# Shaping a nanobody against the loader and inhibitor of G40P

The surface in question on the loader and inhibitor of G40P protein is mostly helical, with a few loop residues, and it mixes many acidic side chains with several aromatic ones.

Target sequence: MDSTEIISQLIQRRKDLHPDDPAIQEIWNEMVEVLKDNEEKTISLFNSSSKEELYWLSEIFEDLSFEFQSKKLIDCLLELQEKSPDIDMEDDILYAKESMNNDQ

Starting nanobody: QLQLVESGGGLVQAGGSLRLSCTASGSYHELGWFRQGPGKEREFVAVIGRKGDGTYYVDSVKGRFTISRDNAKNTLYLQMNSLKSEDTAVYYCAALTRRFGQIIRYWGKGTRVTVSS

Backbone model:
Amino acid sequence: MDSTEIISQLIQRRKDLHPDDPAIQEIWNEMVEVLKDNEEKTISLFNSSSKEELYWLSEIFEDLSFEFQSKKLIDCLLELQEKSPDIDMEDDILYAKESMNNDQ
Amino acid sequence: QLQLVESGGGLVQAGGSLRLSCTASGSYHELGWFRQGPGKEREFVAVIGRKGDGTYYVDSVKGRFTISRDNAKNTLYLQMNSLKSEDTAVYYCAALTRRFGQIIRYWGKGTRVTVSS
């Protein structure tokens, strides 16, 4: 199954859960596992995602930044924020930037 | 720093109503209410989603409690109607967010609600 299709299915499962549901953490972990080994596919996915998809994907920006330790990813996220300033992801992007500073 | 300040608790007769308020210093978190009755663990009551839509309630309060928020005032509300003695508890405002794959809950100090019969 294509990683894009897997992520789309995980987003649908996330949307349907109560915000305090412990299953959310499992969904976040699965999203990170699908994406963490291929930065370029991850960036491509983010750039082709809808605003709604980005809203949900923003929940794992910090984890992916920790995994990739990549300024390229951060630049991608900042461009997405400029394109869609109405999405509530400003803190998630800040946290992604902070997790690069923690690799020492 | 995130701060959550509850108000509106008090003594009320069964069948009565109360409206709880919570002022949040940051308005970007998902917000909710939890409660802790005497000798019990803290339990979920209601939450409102990050997009400003989607409300969820524990079954025992559905139809009686309404969660809402006023973005202009950075304030979360819980309207509690048809109160019962089992609703007696300390009610906590909560902000729900995520860091490093963990759901993180920030709590206020709580406001006491006592329902007498």
């Amino acid at each position: 199954m294509d990683s894009t299709e897997i992520i789309s299915q995980l987003i649908q499962r996330r949307k349907d859960l109560h915000p305090d549901d412990p299953a959310i953490q499992e969904i976040w972990n699965e999203m990170v596992e699908v994406l963490k080994d291929n930065e370029e596919k991850t960036i491509s996915l983010f750039n082709s995602s809808s605003k709604e998809e980005l809203y949900w994907l923003s929940e794992i920006f910090e984890d992916l930044s920790f995994e990739f330790q990549s300024k390229k990813l951060i630049d991608c996220l900042l461009e997405l924020q400029e394109k869609s300033p109405d999405i509530d992801m400003e803190d998630d992007i800040l946290y992604a930037k902070e997790s690069m500073n923690n690799d020492q | 720093q995130l701060q959550l300040v509850e108000s509106g608790g008090g003594l009320v007769q069964a069948g009565g109503s109360l409206r709880l308020s919570c002022t949040a210093s940051g308005s970007y978190h998902e917000l909710g209410w939890f409660r802790q009755g005497p000798g019990k663990e803290r339990e979920f009551v209601a939450v409102i989603g990050r997009k400003g839509d989607g409300t969820y309630y524990v079954d025992s309060v559905k139809g009686r409690f309404t969660i809402s928020r006023d973005n202009a005032k950075n304030t979360l509300y819980l309207q509690m109607n048809s109160l019962k003695s089992e609703d007696t508890a300390v009610y906590y405002c909560a902000a729900l967010t995520r860091r490093f794959g963990q759901i993180i809950r920030y709590w206020g100090k709580g406001t006491r609600v006592t329902v007498s019969s």

All structures and binding outcomes here come from computation, and none is measured. Each step changes the incumbent, the best design so far. Numbering is sequential along each chain, with no antibody scheme, and residues are the binder's unless marked as the target's.

## Step 1: Y28F/R98S/F100L/G101N

Problem: The starting nanobody has no reliable placement, so its contacts are unknown. Would these four changes hurt how it sticks to the target?

Solution: Yes, they are predicted to hurt. The variant cannot be placed reliably either, so no contacts explain why.

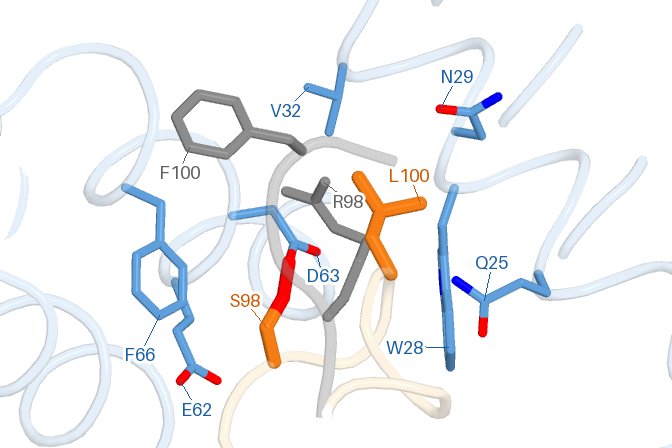
R98S/F100L near target W28, E62, D63 and F66, with old side chains gray, new ones orange and target residues blue. Each close-up shows one of several predicted models, with close polar atoms joined by dashes; the description keeps to bonds found in a majority of the models.

## Step 2: Y56F/R99K/G101K

Problem: These positions also lack known partners. Does Y56F/R99K/G101K weaken or strengthen binding?

Solution: It weakens predicted binding. Despite the added positive charge, the placement stays uncertain.

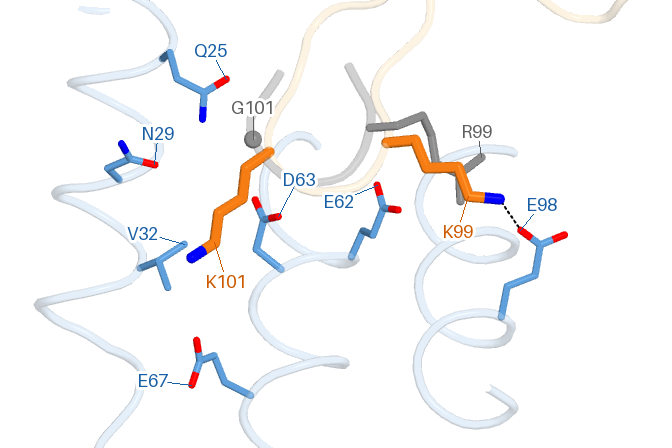
R99K/G101K near target Q25, E62, D63 and E98.

## Step 3: Y28D/R98A/F100M

Problem: Two aromatic residues and an arginine, their contacts unknown, are replaced. Does this compromise recognition of the target?

Solution: Yes, modelled recognition suffers, with no dependable structure to supply a reason. The starting design remains the incumbent.

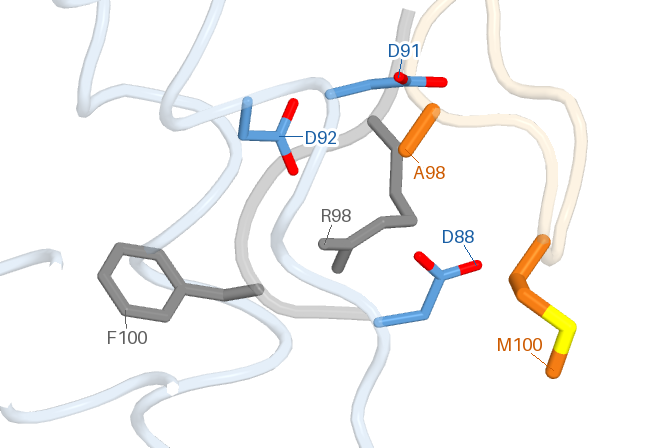
R98A/F100M near target D88, D91 and D92.

## Step 4: H29F/L96K/R98K/F100L

Problem: Again the old residues have no established contacts. Would dropping this variant mean missing a better binder?

Solution: Yes, it is predicted to bind far better, and it becomes the incumbent. K96 and K98 form salt bridges with target D20 and D63 respectively, and K98 hydrogen-bonds to the backbone of target E59. F29 and K98 rest against target W28. L100 lies against target E62 and F66, its backbone bonding to the glutamate.

Lysines plausibly suit this acidic surface while nonpolar groups cover its rings, but no single change can take the credit.

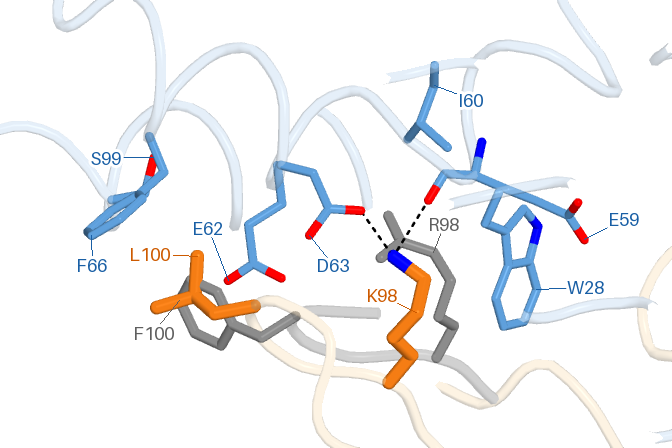
R98K/F100L near target W28, E59, E62, D63 and F66.

## Step 5: L31I

Problem: L31 makes no lasting contact with the target. Would L31I be a gain or a loss for binding?

Solution: A predicted gain, and it is carried forward. I31 also lacks a steady partner, but E30 now meets target P19 and R105 pairs with target D20. Isoleucine branches closer to the backbone and may adjust how neighbouring loops sit.

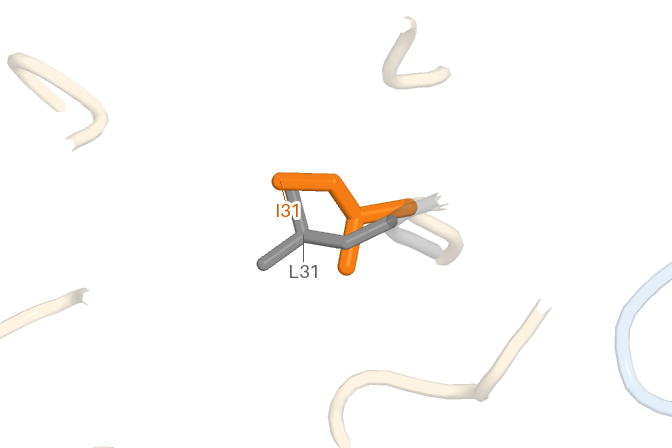
L31I, with no target residue close enough to draw.

## Step 6: G49D/R50G/I103L

Problem: G49 grazes target P19, R50 forms a salt bridge with target D88, and I103 leans on target Q25. Would changing all three hurt binding?

Solution: Yes, it is predicted to hurt badly, and the binder loses its reliable placement. Trading the arginine's salt bridge for a flexible glycine is one possible cause.

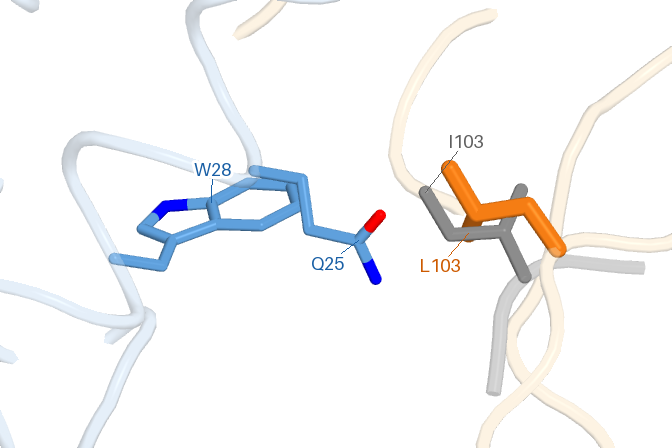
I103L, overlaid on the earlier pose, near target Q25 and W28.

## Step 7: S27R/K51R/Y56N

Problem: S27 touches target D91 and Y95, and Y56 rests on target H18. K51 contacts target Y55, W56, S58, E59, D88 and D92. Do these changes weaken or strengthen binding?

Solution: They greatly weaken predicted binding. R27 pairs with target D92, but R51 keeps only target Y55, N56 hardly reaches the surface, and both salt bridges to target D20 vanish. One new charge pair probably cannot repay such widespread losses.

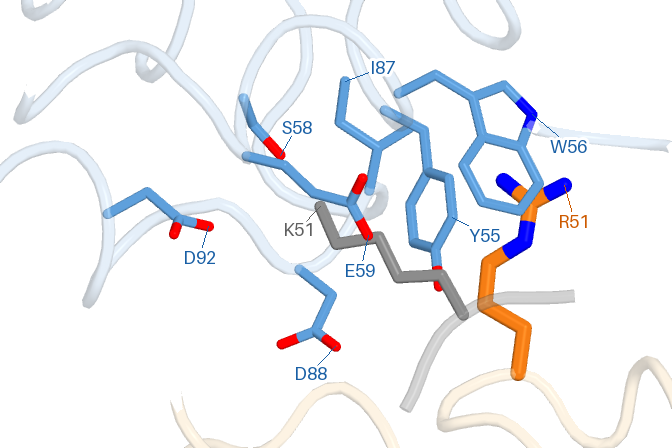
K51R near target Y55, W56, E59 and D92.

## Step 8: Q102T

Problem: Q102 has no consistent partner on the target. Does Q102T compromise recognition?

Solution: Yes, severely, in the prediction. T102 has no consistent partner either, and contacts even appear elsewhere, including a salt bridge from D53 to target R14. The contacts do not explain this result.

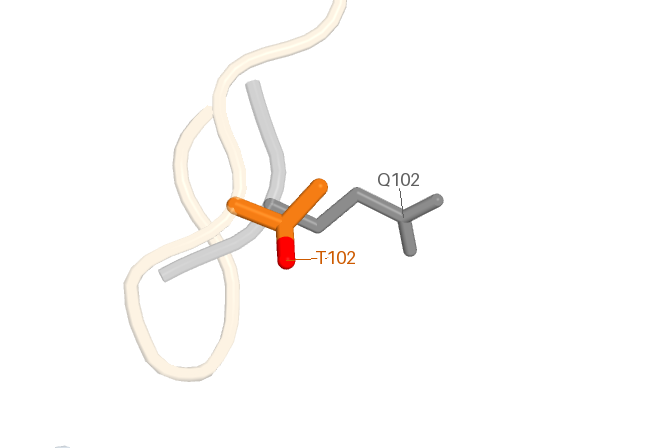
Q102T, with no target residue within drawing distance.

## Step 9: E30K/Y56F/G101P

Problem: E30 lies against target P19 and the like-charged target D20. Y56 touches target H18, and the G101 backbone hydrogen-bonds to target Q25. Would discarding this variant mean missing a better binder?

Solution: No, computed binding falls steeply and the placement becomes uncertain. Lysine seems suited to a nearby aspartate, but proline restricts the backbone and removes its amide hydrogen, which may outweigh any benefit.

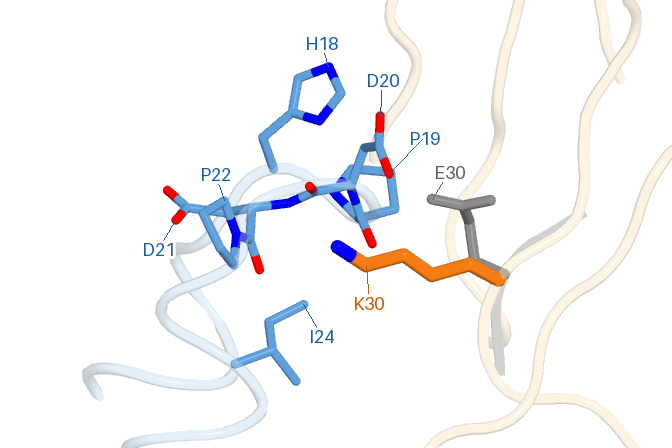
E30K, overlaid on the earlier pose, near target P19, D20 and D21.

## Step 10: L100Q/G101P/I103V

Problem: L100 covers target E62 and F66, while G101 and I103 meet target Q25. Would these changes be a gain or a loss?

Solution: A large predicted loss, again without a dependable pose. Proline is a recurring suspect, though a polar glutamine and a shorter valine could also weaken packing.

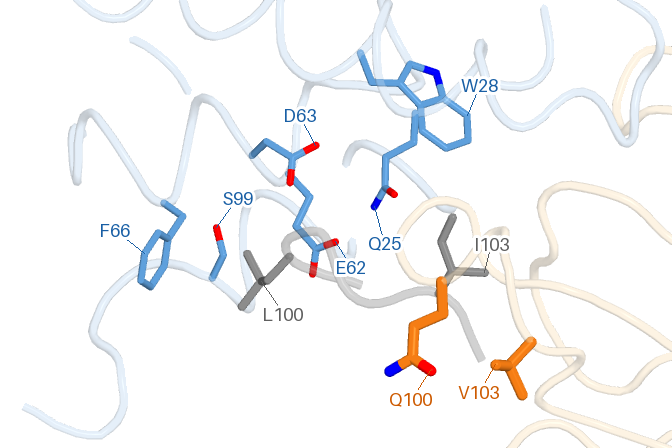
L100Q/I103V, overlaid on the earlier pose, near target Q25, W28, E62 and F66.

## Step 11: G49D/G52S/G54K

Problem: G49 and G54 only brush target P19, and the G52 backbone bonds to target Y55. Would giving these glycines side chains hurt binding?

Solution: No, it is expected to help, and this becomes the incumbent. D49 forms a salt bridge with target R14 and presses on target P19. S52 meets target W56, and K54 hydrogen-bonds to the backbone of target K15. The gain likely comes from reaching groups that glycine cannot.

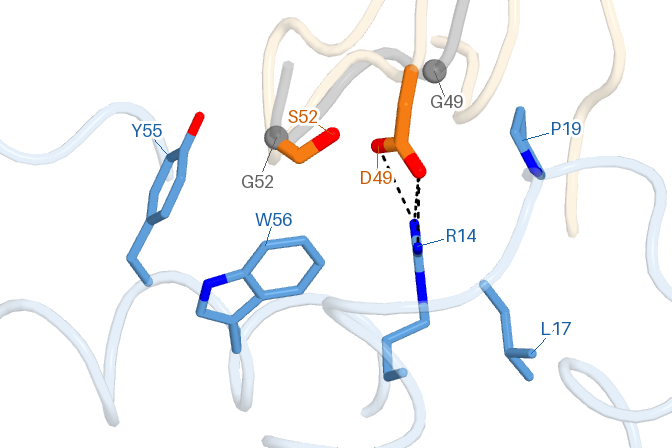
G49D/G52S near target R14, P19, Y55 and W56.

## Step 12: D49L

Problem: D49 pairs with target R14 and touches target P19. Does D49L weaken or strengthen binding?

Solution: It sharply weakens modelled binding. Leucine still touches target P19 but cannot form the salt bridge. Because this change comes alone, it suggests that charge matters more here than nonpolar bulk.

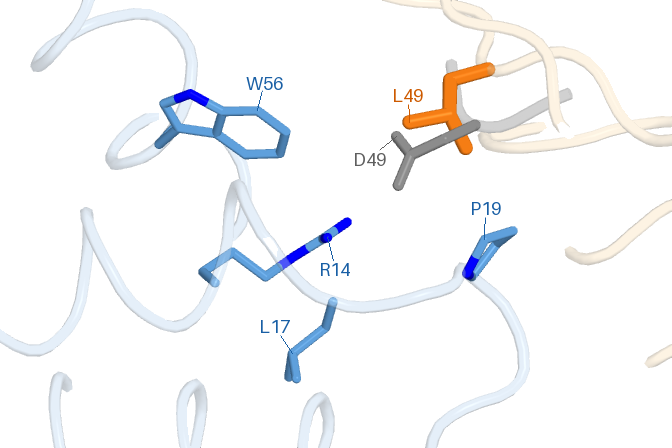
D49L near target R14, L17, P19 and W56.

## Step 13: F29M/D49I/S52M

Problem: F29 sits against target W28, D49 against target R14 and P19, and S52 against target W56. Do these nonpolar replacements compromise recognition?

Solution: Yes, predicted recognition is far poorer. All three positions keep their packing partners, but the salt bridge to target R14 goes, as does a bond from the R50 backbone to target Y55. The missing carboxylate is again a likely contributor.

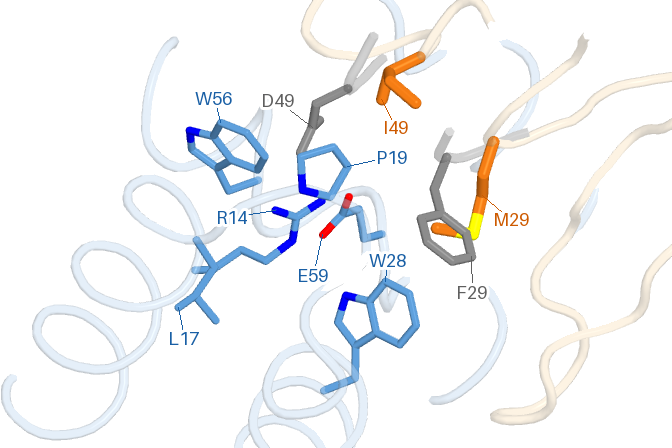
F29M/D49I near target R14, P19 and W28.

## Step 14: E30D/D49T/K51S/I103L

Problem: E30 touches target P19, D49 pairs with target R14, K51 holds its network around target Y55 and D92, and I103 covers target Q25 and W28. Would skipping this variant mean missing a better binder?

Solution: No, predicted binding declines greatly. T49 loses the salt bridge, S51 retains only target Y55, and L103 only target W28. D30 gives up its packing yet stays near target D20. Losing the charges at 49 and 51 probably costs most.

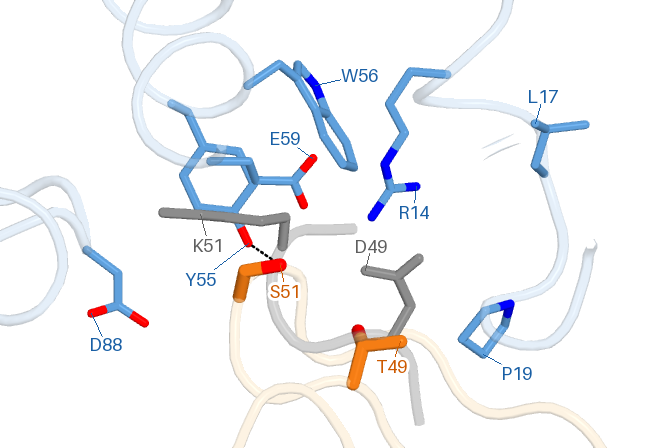
D49T/K51S near target R14, P19, Y55 and D88.

## Step 15: E30S/G101N/I103L

Problem: E30 rests on target P19 near target D20, the G101 backbone now bonds to target D63, and I103 covers target Q25 and W28. Would these changes be a gain or a loss?

Solution: A predicted gain, giving a new incumbent. S30 keeps target P19 without bringing like charges together, N101 adds hydrogen bonds to target Q25, and L103 preserves the packing. F29 also gains target R14, P19 and I24. Reduced repulsion and extra bonding may both help.

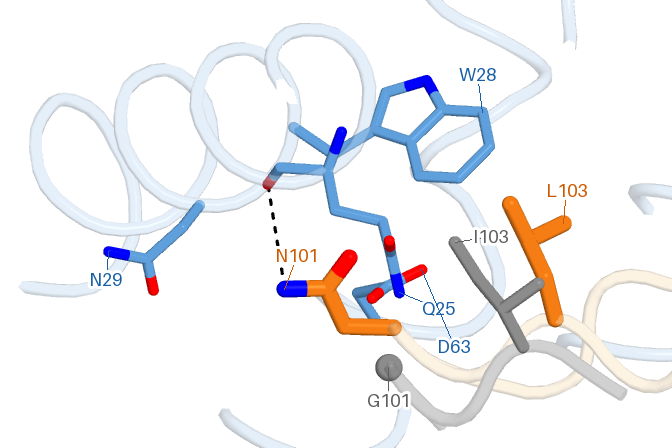
G101N/I103L near target Q25, W28, N29 and D63.

## Step 16: K51R/Y56F/R99K

Problem: K51 holds its network, Y56 bonds to the backbone of target L17 and touches target H18 and P19, and R99 pairs with target E62 and E98. Would these conservative changes hurt binding?

Solution: No, they have little predicted effect, so the incumbent stays. This time R51 keeps most of the network and adds a salt bridge to target E59. F56 packs without the hydrogen bond, and K99 loses both salt bridges. Gains and losses may cancel, and arginine at 51 seems unlikely to explain step 7 alone.

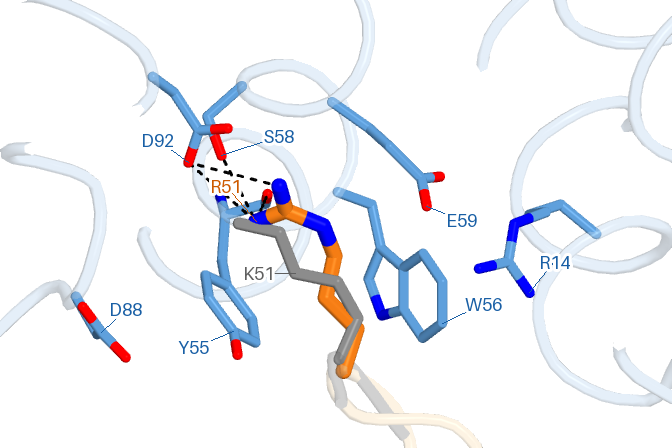
K51R near target Y55, S58, E59 and D92.

## What this target wants

The best design comes from step 15 and is predicted to bind far better than the start, with a confidently modelled interface. It carries H29F/E30S/L31I/G49D/G52S/G54K/L96K/R98K/F100L/G101N/I103L.

Final nanobody: QLQLVESGGGLVQAGGSLRLSCTASGSYFSIGWFRQGPGKEREFVAVIDRKSDKTYYVDSVKGRFTISRDNAKNTLYLQMNSLKSEDTAVYYCAAKTKRLNQLIRYWGKGTRVTVSS

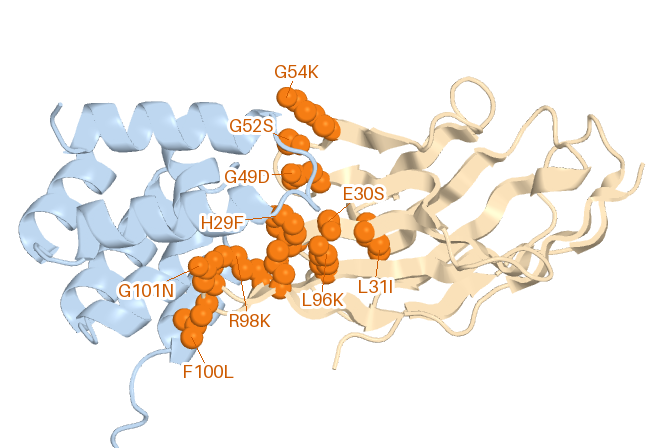
The final complex, with the target pale blue, the binder pale orange and side chains that differ from the start as orange spheres.

The predictions favor positive side chains facing the target's acids: R50 at target D88, K51 at target D92, K96 and R105 at target D20, and K98 at target D63. Position 49 needs the opposite charge, an aspartate for target R14.

They also favor nonpolar packing, with F29 and L103 on target W28, L100 on target F66, and an aromatic ring at 56 on target H18. Neutral, polar S30 and N101 fit well, although most of these preferences rest on grouped changes. Single changes support I31 and Q102, even without steady target contacts.

The predictions argue against uncharged replacements for D49, threonine at 102 and, less certainly, proline at 101 or small residues at 50 and 51.